Engineer: What is the target, and where does the antibody sit?

Analyst: It is a Vibrio thiol:disulfide interchange protein. The modelled site spans its cysteine-containing active-site motif and neighbouring loops, strands and helices. All structures and binding effects here are computational inferences, not observations.

Engineer: The target sequence is AQDSMIEFKAPNEKYAITVFTDITCGYCVRLHSQIKEYNDLGITVRYLAYPRQGPQGQVADQMAAIWCSNDPKAAMHDAKVNRKTITADKDIAQCQKTIAQHYMLGHELGISGTPAIFLPNGEMVGGYLPAPQLLQRLQATQ

The starting Fv, numbered sequentially along each chain, is VH: EVQLVQSGAEVKKPGASVKVSCKASGYTFTRFSMYWVRQAPGQGLEWIGEIIPFNGLTNFNEKFKSRATLTVDTSTSTAYLELSSLRSEDTAVYYCARDDPFDYWGQGTLVTVSS VL: DIQMTQSPSSLSASVGDRVTITCKASQNDDIQVAWFQQKPGKAPKGLIYSNSVLESGVPSRFSGSGSGTDFTLTISSLQPEDFATYYCQQEFSFLWTFGQGTKVEIK

Predicted complex (target, then binder):
């Protein structure tokens, strides 16, 4: 699964979290707009796709276009922050399968919304948690 | 300053449709989703759905999905909610709110459905 | 779908009282919760997000806490302008679900 994630790596990584995200979800957008704050506190953020409409549909296709972009990190930023429609750079069919696989993983893990933040110890936080509060939570679980 | 100005009150008969407008100013309209929420008299808040103005992507409360249409006109920075097949229980104040999240709200539009 | 249930539905209190409002989630997803204040005839106003983070300009007498399924909003010393209806709202579900509201009235 790590090879198919979009990673925003902290320069001085202390923790890594995995976030199931939907590009249209407002709190997912807020989390992403604060990505530098997470990274500055040593928190690497890895995205898995979890389109709220399901593994197929308009949002899933836009997320597949992000994953099939030559620069998925820049495309993720453009889709969430700049609200741009993303055009795939590669054959989208493989990325549509990737989005569906990410969705099925989230469904198997029982998540019922986005963002779903998974801590290194496997615990989940449901919803947006700002970087300072997330750091406190990460430190408490060491 | 961010403002969301909604259209005026409406009175409708059961079975009709209503279209409520929400004109935005003071920010880049295409950078934020627009939420729609309603509040029946004496009741709580109920989320209807959301729309991203730039590309028209929408998400709905399943309760409203078959009857609600969300659209935008980016040239006028205006969002629209259309609710069809109105029933008396659709009587409510309808609000638009900007997604950051729910940081700015319109003043509300009272829609009254009566025979 | 995660349902949010507030209690009490209403309460009466005097200026200076400590007021606690609770909100319970139907599933234990360790969710984050926002709190809103609404005065009659007005749109709601955000107070707290992510369980405990105050919105800009919100007085420090407001605080939020909670985890798991149980969340609280506390007003440490009630002021005249605090008589309003308060809503919790979950930040996690596919549906932005609000609690049914708690009306805080003057006694």
């Amino acid at each position: 699964a790590q090879d198919s994630m979009i990673e925003f790596k902290a320069p001085n990584e202390k923790y890594a979290i995995t976030v199931f995200t939907d590009i249209t979800c407002g709190y997912c957008v807020r989390l992403h707009s604060q990505i530098k704050e997470y990274n500055d506190l040593g928190i690497t953020v890895r995205y898995l796709a979890y389109p709220r409409q399901g593994p197929q549909g308009q949002v899933a296709d836009q997320m597949a276009a992000i994953w099939c972009s030559n620069d998925p990190k820049a495309a993720m930023h453009d889709a969430k922050v700049n609200r741009k429609t993303i055009t795939a750079d590669k054959d989208i069919a493989q990325c549509q399968k990737t989005i569906a696989q990410h969705y099925m993983l989230g469904h198997e893990l029982g998540i019922s919304g986005t963002p779903a933040i998974f801590l290194p110890n496997g615990e989940m936080v449901g919803g947006y948690l700002p970087a300072p509060q997330l750091l406190q939570r990460l430190q408490a679980t060491q | 300053e961010v403002q969301l100005v909604q259209s005026g009150a409406e009175v409708k008969k059961p079975g009709a449709s209503v279209k409520v407008s929400c004109k935005a100013s003071g920010y880049t309209f295409t950078r934020f989703s627009m939420y729609w929420v309603r509040q029946a008299p004496g009741q709580g808040l109920e989320w209807i759905g959301e729309i991203i103005p730039f590309n028209g992507l929408t998400n709905f409360n399943e309760k409203f999905k078959s009857r609600a249409t969300l659209t935008v006109d980016t040239s006028t920075s205006t969002a629209y909610l259309e609710l069809s097949s109105l029933r008396s229980e659709d009587t409510a104040v309808y609000y638009c709110a900007r997604d950051d999240p729910f940081d700015y709200w319109g003043q509300g539009t009272l829609v009254t459905v009566s025979s | 779908d995660i349902q949010m249930t507030q209690s009490p539905s209403s309460l009466s209190a005097s200026v200076g009282d400590r007021v606690t409002i609770t909100c319970k989630a139907s599933q234990n997803d360790d969710i984050q919760v926002a709190w809103f204040q609404q005065k009659p005839g007005k749109a709601p106003k955000g107070l707290i997000y992510s369980n405990s983070v105050l919105e800009s300009g919100v007085p420090s007498r407001f605080s939020g806490s909670g985890s798991g399924t149980d969340f609280t909003l506390t007003i440490s010393s009630l002021q005249p302008e605090d008589f309003a209806t308060y809503y919790c709202q979950q930040e996690f579900s596919f549906l932005w679900t609000f609690g049914q509201g708690t009306k805080v009235e003057i006694k």

Evaluate heavy D100P: better binder, worse, or equivalent?

Analyst: A better binder, by prediction. In CDR-H3, the aspartate hydrogen-bonds through its backbone to target R30. Proline instead rests against target G26 and Y27, suggesting that a compact nonpolar ring suits this helix surface. This becomes the template.

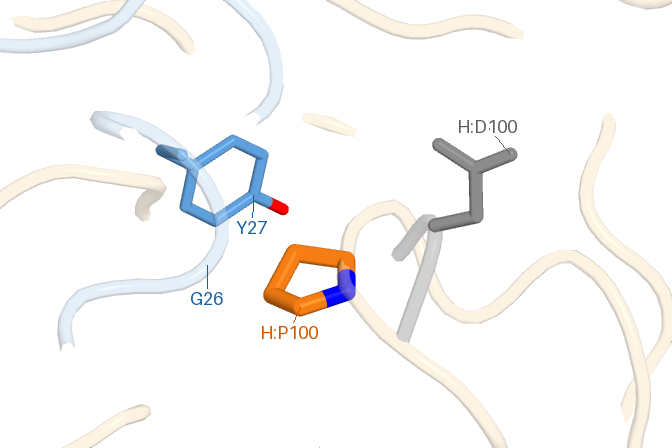
Heavy D100P beside target G26 and Y27, the old binder laid onto the new pose, with the old side chain gray, the new orange and target residues blue. Only one of the repeated predictions is pictured each time, with dashes for its possible hydrogen bonds; some don't hold up in repeat predictions, and the text doesn't count them.

Engineer: Briefly, what is the binding consequence of heavy P100M/F102M with light Q32V/S50Y?

Analyst: A large predicted decline. The variant has no reliable pose, so its contacts cannot explain why. It replaces the new proline and light Q32 and S50, which hydrogen-bond to the backbone of target G126 and Y128. Heavy F102 has no consistent contact to lose.

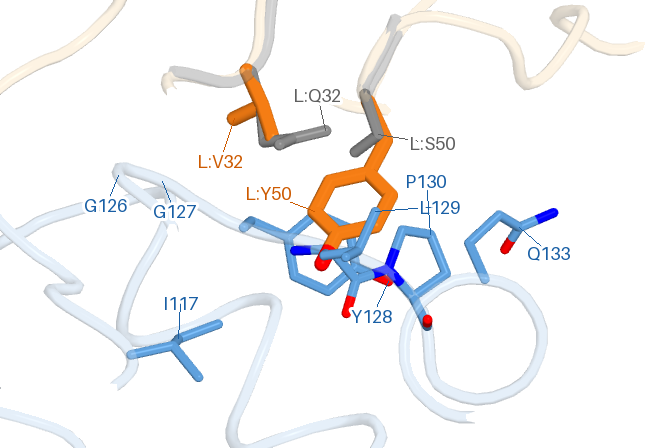
Light S50Y/Q32V laid onto the earlier pose, near target G126 to P130.

Engineer: How does heavy P101G compare with the template in affinity?

Analyst: It is predicted to outperform it. Proline lies against target Y27 and R30, while glycine only grazes them. However, neighbouring heavy P100 now packs against R30 and hydrogen-bonds to it through the backbone. Glycine's flexibility probably lets the loop settle, outweighing some packing lost elsewhere. This is the new template.

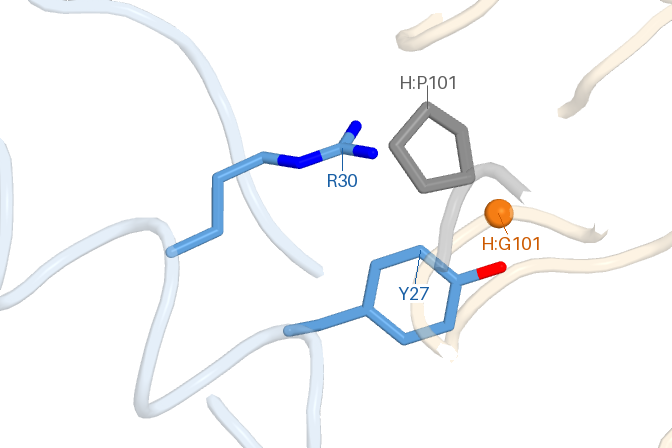
Heavy P101G beside target Y27 and R30.

Engineer: Does light D30Q/Y49R/S50T/F94W undermine what the template does well?

Analyst: Yes, severely, in the prediction. Light D30 gives up the charge that pairs with target R137, and light F94, lying against target Y50 and R52, grows bulkier. Light Y49 and S50, both at target Y128, also change. Without a trustworthy pose, the cause stays open.

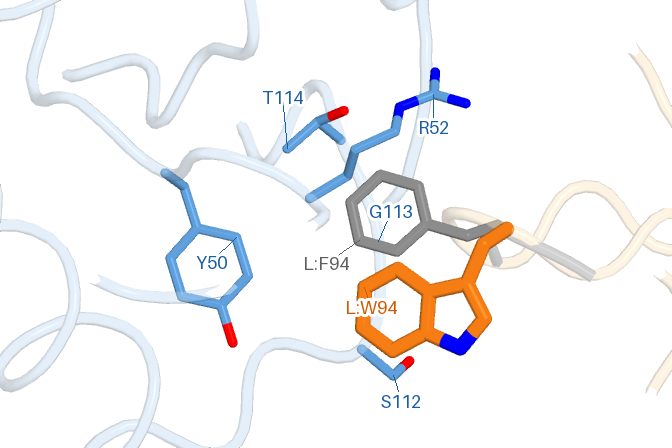
Light F94W laid onto the earlier pose, near target Y50, R52 and S112 to T114.

Engineer: Is heavy G101V better, worse, or equivalent?

Analyst: Worse, as modelled. Valine restores packing on target Y27, but heavy P100 loses its hydrogen bond to target R30. A branched side chain may restrict the loop, much as proline seems to here.

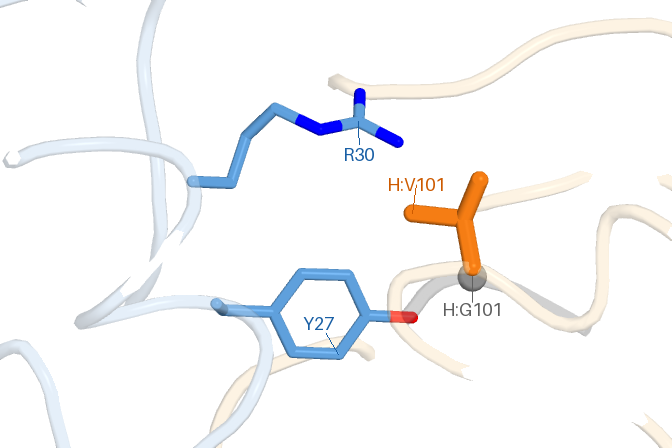
Heavy G101V beside target Y27 and R30.

Engineer: Sum up the effect of light Q32Y.

Analyst: A steep predicted decline. This CDR-L1 glutamine lies along target V125, G127 and L129, pairing backbones with G126. Tyrosine keeps that pairing and adds a hydrogen bond to target R137, but leaves G127, and light D29 loses its own bond to G126. The ring plausibly disturbs the loop's fit along the strand.

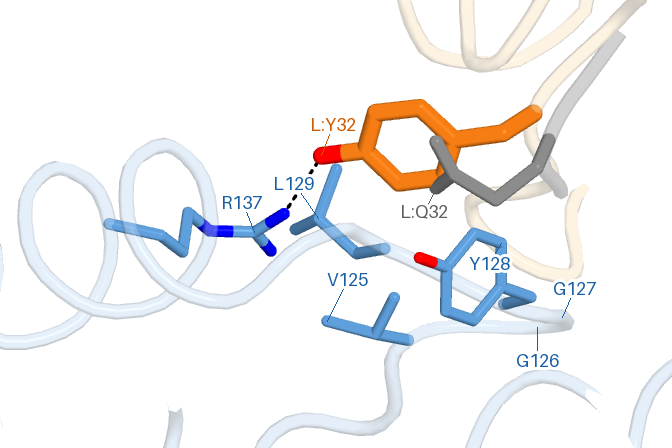
Light Q32Y beside target V125 to L129 and R137.

Engineer: How does light I31L/Q32F/V53I/F94L compare with the template?

Analyst: It falls far short in predicted affinity. Light F32 packs along the target, but neither it nor light D29 pairs with target G126. Light L94 keeps only target R52, light I53 shifts from target Q133 to P130, and light L31 makes no lasting contact. Poorer strand pairing may contribute, though no change is isolated.

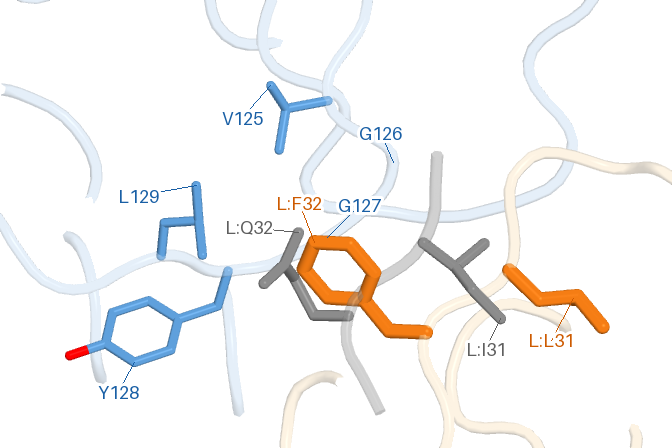
Light Q32F/I31L beside target V125 to L129.

Engineer: Does heavy F54Y undermine the template?

Analyst: No, it is predicted to keep pace. Either ring in CDR-H2 lies against target R83 and K84, and the hydroxyl gains no hydrogen bond. Light Y49 and S50 lose some packing, apparently at little cost. The template stays.

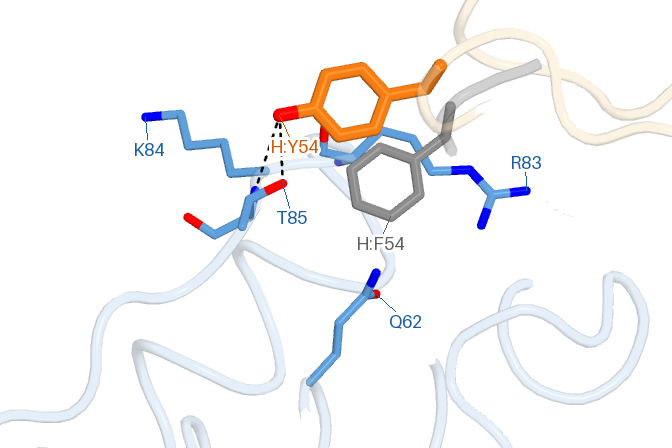
Heavy F54Y beside target R83 and K84.

Engineer: Evaluate heavy G101M with light V53T/F92W/F94V.

Analyst: A much worse binder, by prediction. Light W92 and T53 gain hydrogen bonds, to the target's backbone and Q133 respectively, but light V94 retains only target R52. Heavy M101 packs on target Y27, while heavy P100 loses its bond to R30. Light D29 also loses its bonds to target S112 and G126. The gains seem unable to offset this wider disturbance.

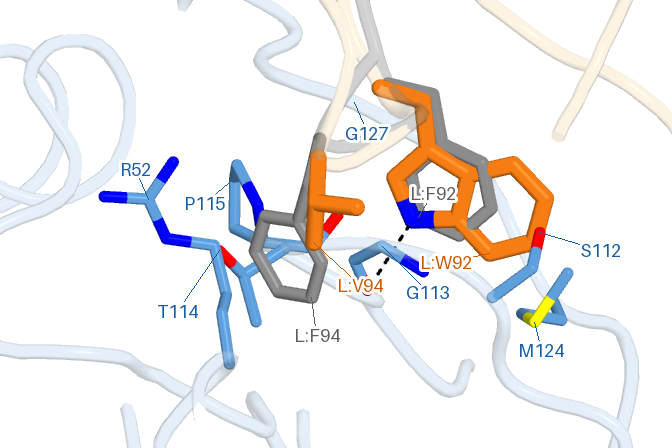
Light F92W/F94V beside target R52, S112 to P115 and M124.

Engineer: What is the consequence of heavy F54E with light D29L/Q32L/E91I?

Analyst: A large computed decline. Heavy E54 gains a salt bridge to target K84, and light I91 still touches target Y27. But light L29 disengages, and light positions 29, 30 and 32 all lose backbone pairing with target G126. That unfastening of CDR-L1 is a plausible cause.

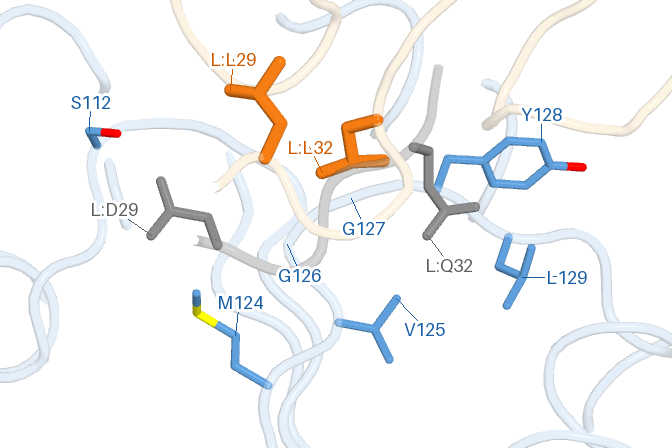
Light Q32L/D29L beside target S112 and M124 to L129.

Engineer: Where does heavy L57V stand against the template?

Analyst: It matches it closely in predicted affinity. The CDR-H2 leucine rests on target Q58 and V59, which the shorter valine merely brushes. That packing seems to contribute little, and the template stays.

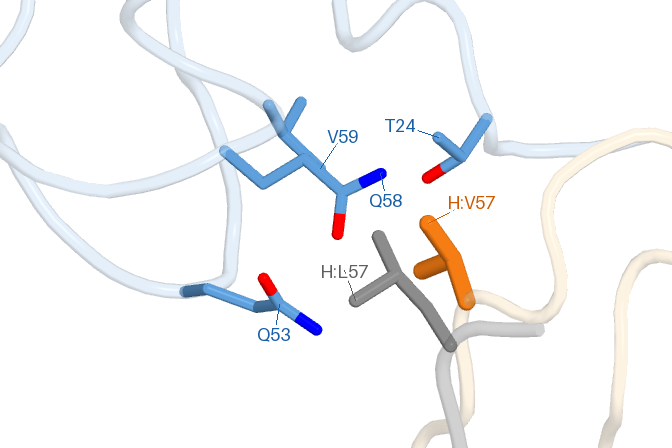
Heavy L57V beside target Q53, Q58 and V59.

Engineer: Does heavy S33N/I52V/F54Y/L57V undermine the template?

Analyst: No, it is predicted to build on it. In CDR-H1, serine hardly reaches target T24, whereas the longer asparagine hydrogen-bonds to its backbone. Heavy V52 keeps the packing on T24, heavy Y54 rests on target R83, and heavy V57 on target V59. Since F54Y and L57V are each about neutral alone, the gain may come from the other changes or the combination. All four enter the template, where heavy G101 also forms a backbone hydrogen bond to target Y27.

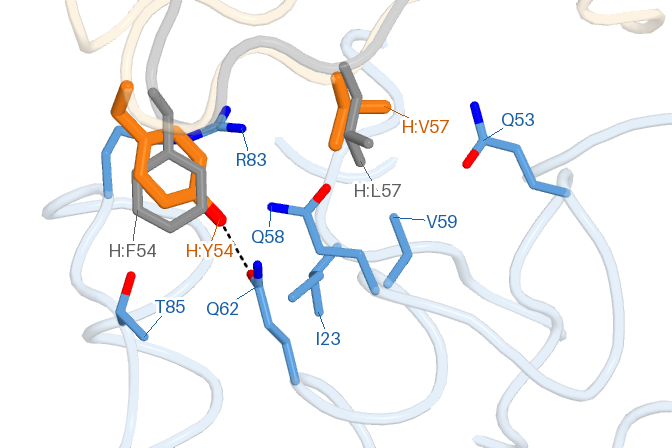
Heavy F54Y/L57V beside target Q58, V59 and R83.

Engineer: Is heavy G101E with light F92Y/S93Y/W96G better, worse, or equivalent?

Analyst: Equivalent, as modelled. In CDR-L3, light Y92 keeps phenylalanine's broad footprint and adds hydrogen bonds to the backbone of target S112 and G113, while light Y93 packs on S112. Conversely, light G96 leaves target Y27, and CDR-H3 loses its bonds to Y27 and R30. Gains and losses may cancel, and the template stays.

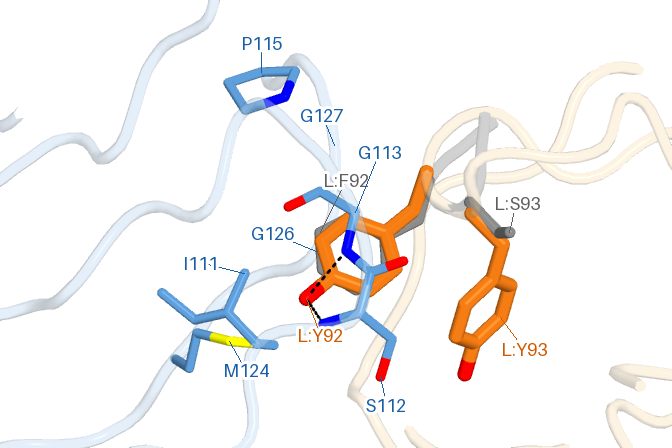
Light F92Y/S93Y beside target S112, G113, P115 and M124.

Engineer: In a word or two, what is the effect of heavy G101S with light D29F/Y49V/S50A?

Analyst: Essentially none predicted. Light F29 trades a hydrogen bond to target S112 for packing and keeps the pairing with G126. Light A50 loses the bond to target Y128, and light position 49 remains marginal. CDR-H3 again loses its bonds to target Y27 and R30, so those are not indispensable. The contacts do not clearly show what compensates.

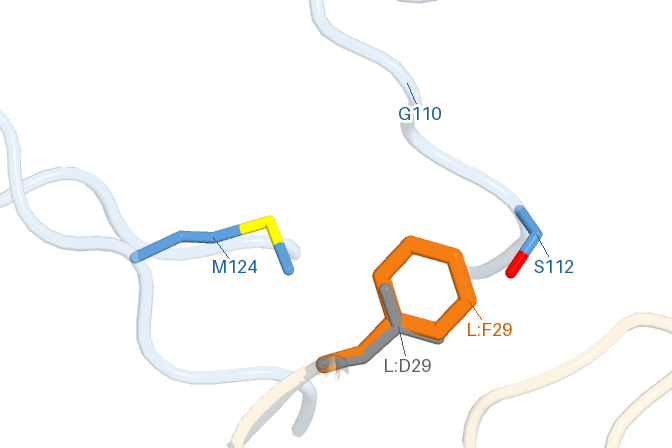
Light D29F beside target G110, S112 and M124.

Engineer: How does light D29Y compare with the template?

Analyst: About level in predicted affinity. Tyrosine still hydrogen-bonds to target S112 and packs on M124, so a negative charge seems unnecessary here. Its backbone bond to target G126 goes, as does light F92's to target T114. Losing that G126 bond alone is therefore unlikely to explain the earlier declines.

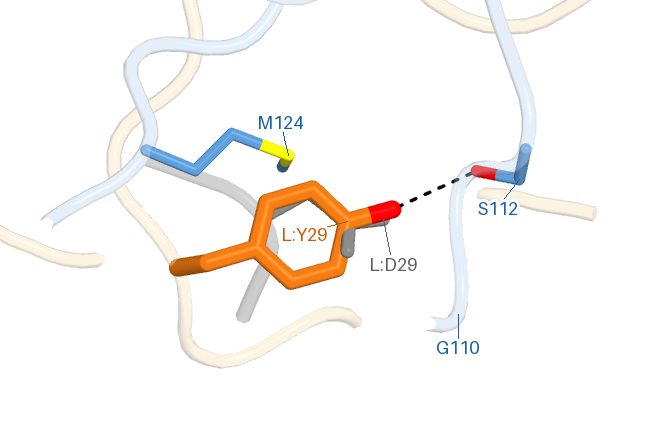
Light D29Y beside target G110, S112 and M124.

Engineer: Does light F92W undermine the template?

Analyst: No, it holds steady in the prediction. Tryptophan covers much of the same patch, adding target I111 and a hydrogen bond to S112 while giving up T114 and P115. The patch seems to accept different aromatic rings, which also suggests this change is not the sole cause of the earlier decline involving it.

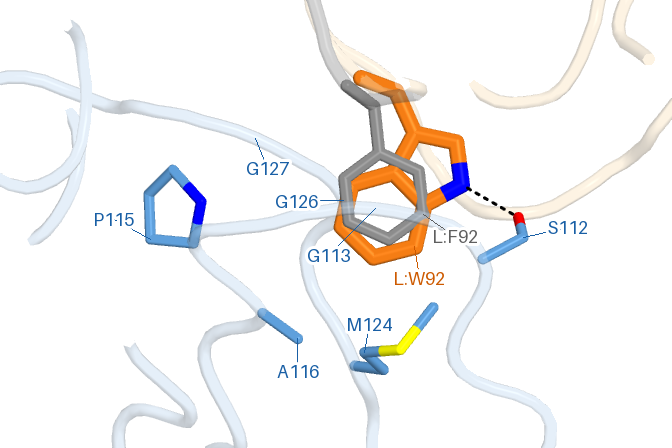
Light F92W beside target S112, G113, M124 and G126.

Engineer: Evaluate heavy N33S/V52I/P100D with light V53I.

Analyst: A far worse binder, by prediction. The heavy changes restore starting residues. Heavy S33 loses the bond to target T24, though heavy I52 still packs there. Heavy D100 forms a salt bridge with target R30 and a backbone bond to Y27, while heavy G101 loses its own bond to Y27. Light I53 adds packing on target P130. The result fits the earlier gains from these heavy positions, without separating their shares.

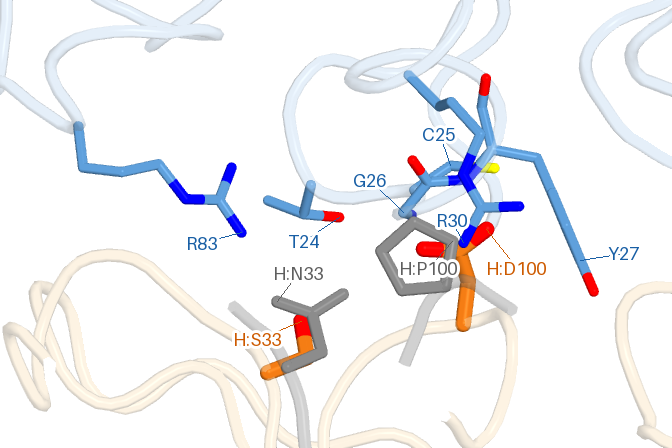
Heavy P100D/N33S beside target T24, G26, Y27 and R30.

Engineer: Which design comes out best overall?

Analyst: The template carrying heavy S33N/I52V/F54Y/L57V/D100P/P101G, with the light chain unchanged. It is predicted to bind far better than the start, with a confidently modelled interface.

Its sequence is VH: EVQLVQSGAEVKKPGASVKVSCKASGYTFTRFNMYWVRQAPGQGLEWIGEIVPYNGVTNFNEKFKSRATLTVDTSTSTAYLELSSLRSEDTAVYYCARDPGFDYWGQGTLVTVSS VL: DIQMTQSPSSLSASVGDRVTITCKASQNDDIQVAWFQQKPGKAPKGLIYSNSVLESGVPSRFSGSGSGTDFTLTISSLQPEDFATYYCQQEFSFLWTFGQGTKVEIK

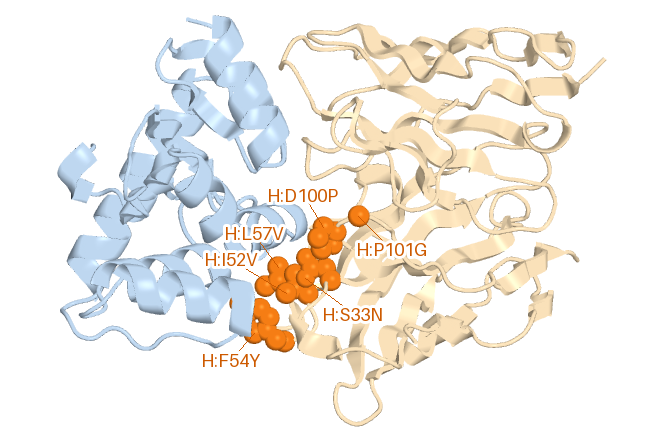
The whole final complex, target pale blue and binder pale orange, with side chains that differ from the start as orange spheres.

Engineer: So what does this target want from a binder?

Analyst: At target G26, Y27 and R30, the predictions favor compact proline at heavy 100 followed by flexible glycine. Proline or valine at heavy 101 fares worse, though serine and glutamate are tolerated alongside other changes. Around target T24, they favor heavy N33 for hydrogen bonding and a small hydrophobic V52, supported only as part of a group. Heavy 54 accepts phenylalanine or tyrosine, and heavy 57 leucine or valine.

On the light chain, they favor backbone pairing with target G126, with glutamine at light 32, and an aromatic ring at light 92 over the patch around target G113 and M124. Light 29 is permissive. The salt bridges from light D30 to target R137 and heavy E50 to target R52 persist, though neither is tested alone.

The predictions argue against tyrosine at light 32. Every variant replacing light Q32 or F94 fares far worse, although F94 never changes alone. They also argue against chasing a new hydrogen bond or salt bridge at the expense of a loop's overall fit.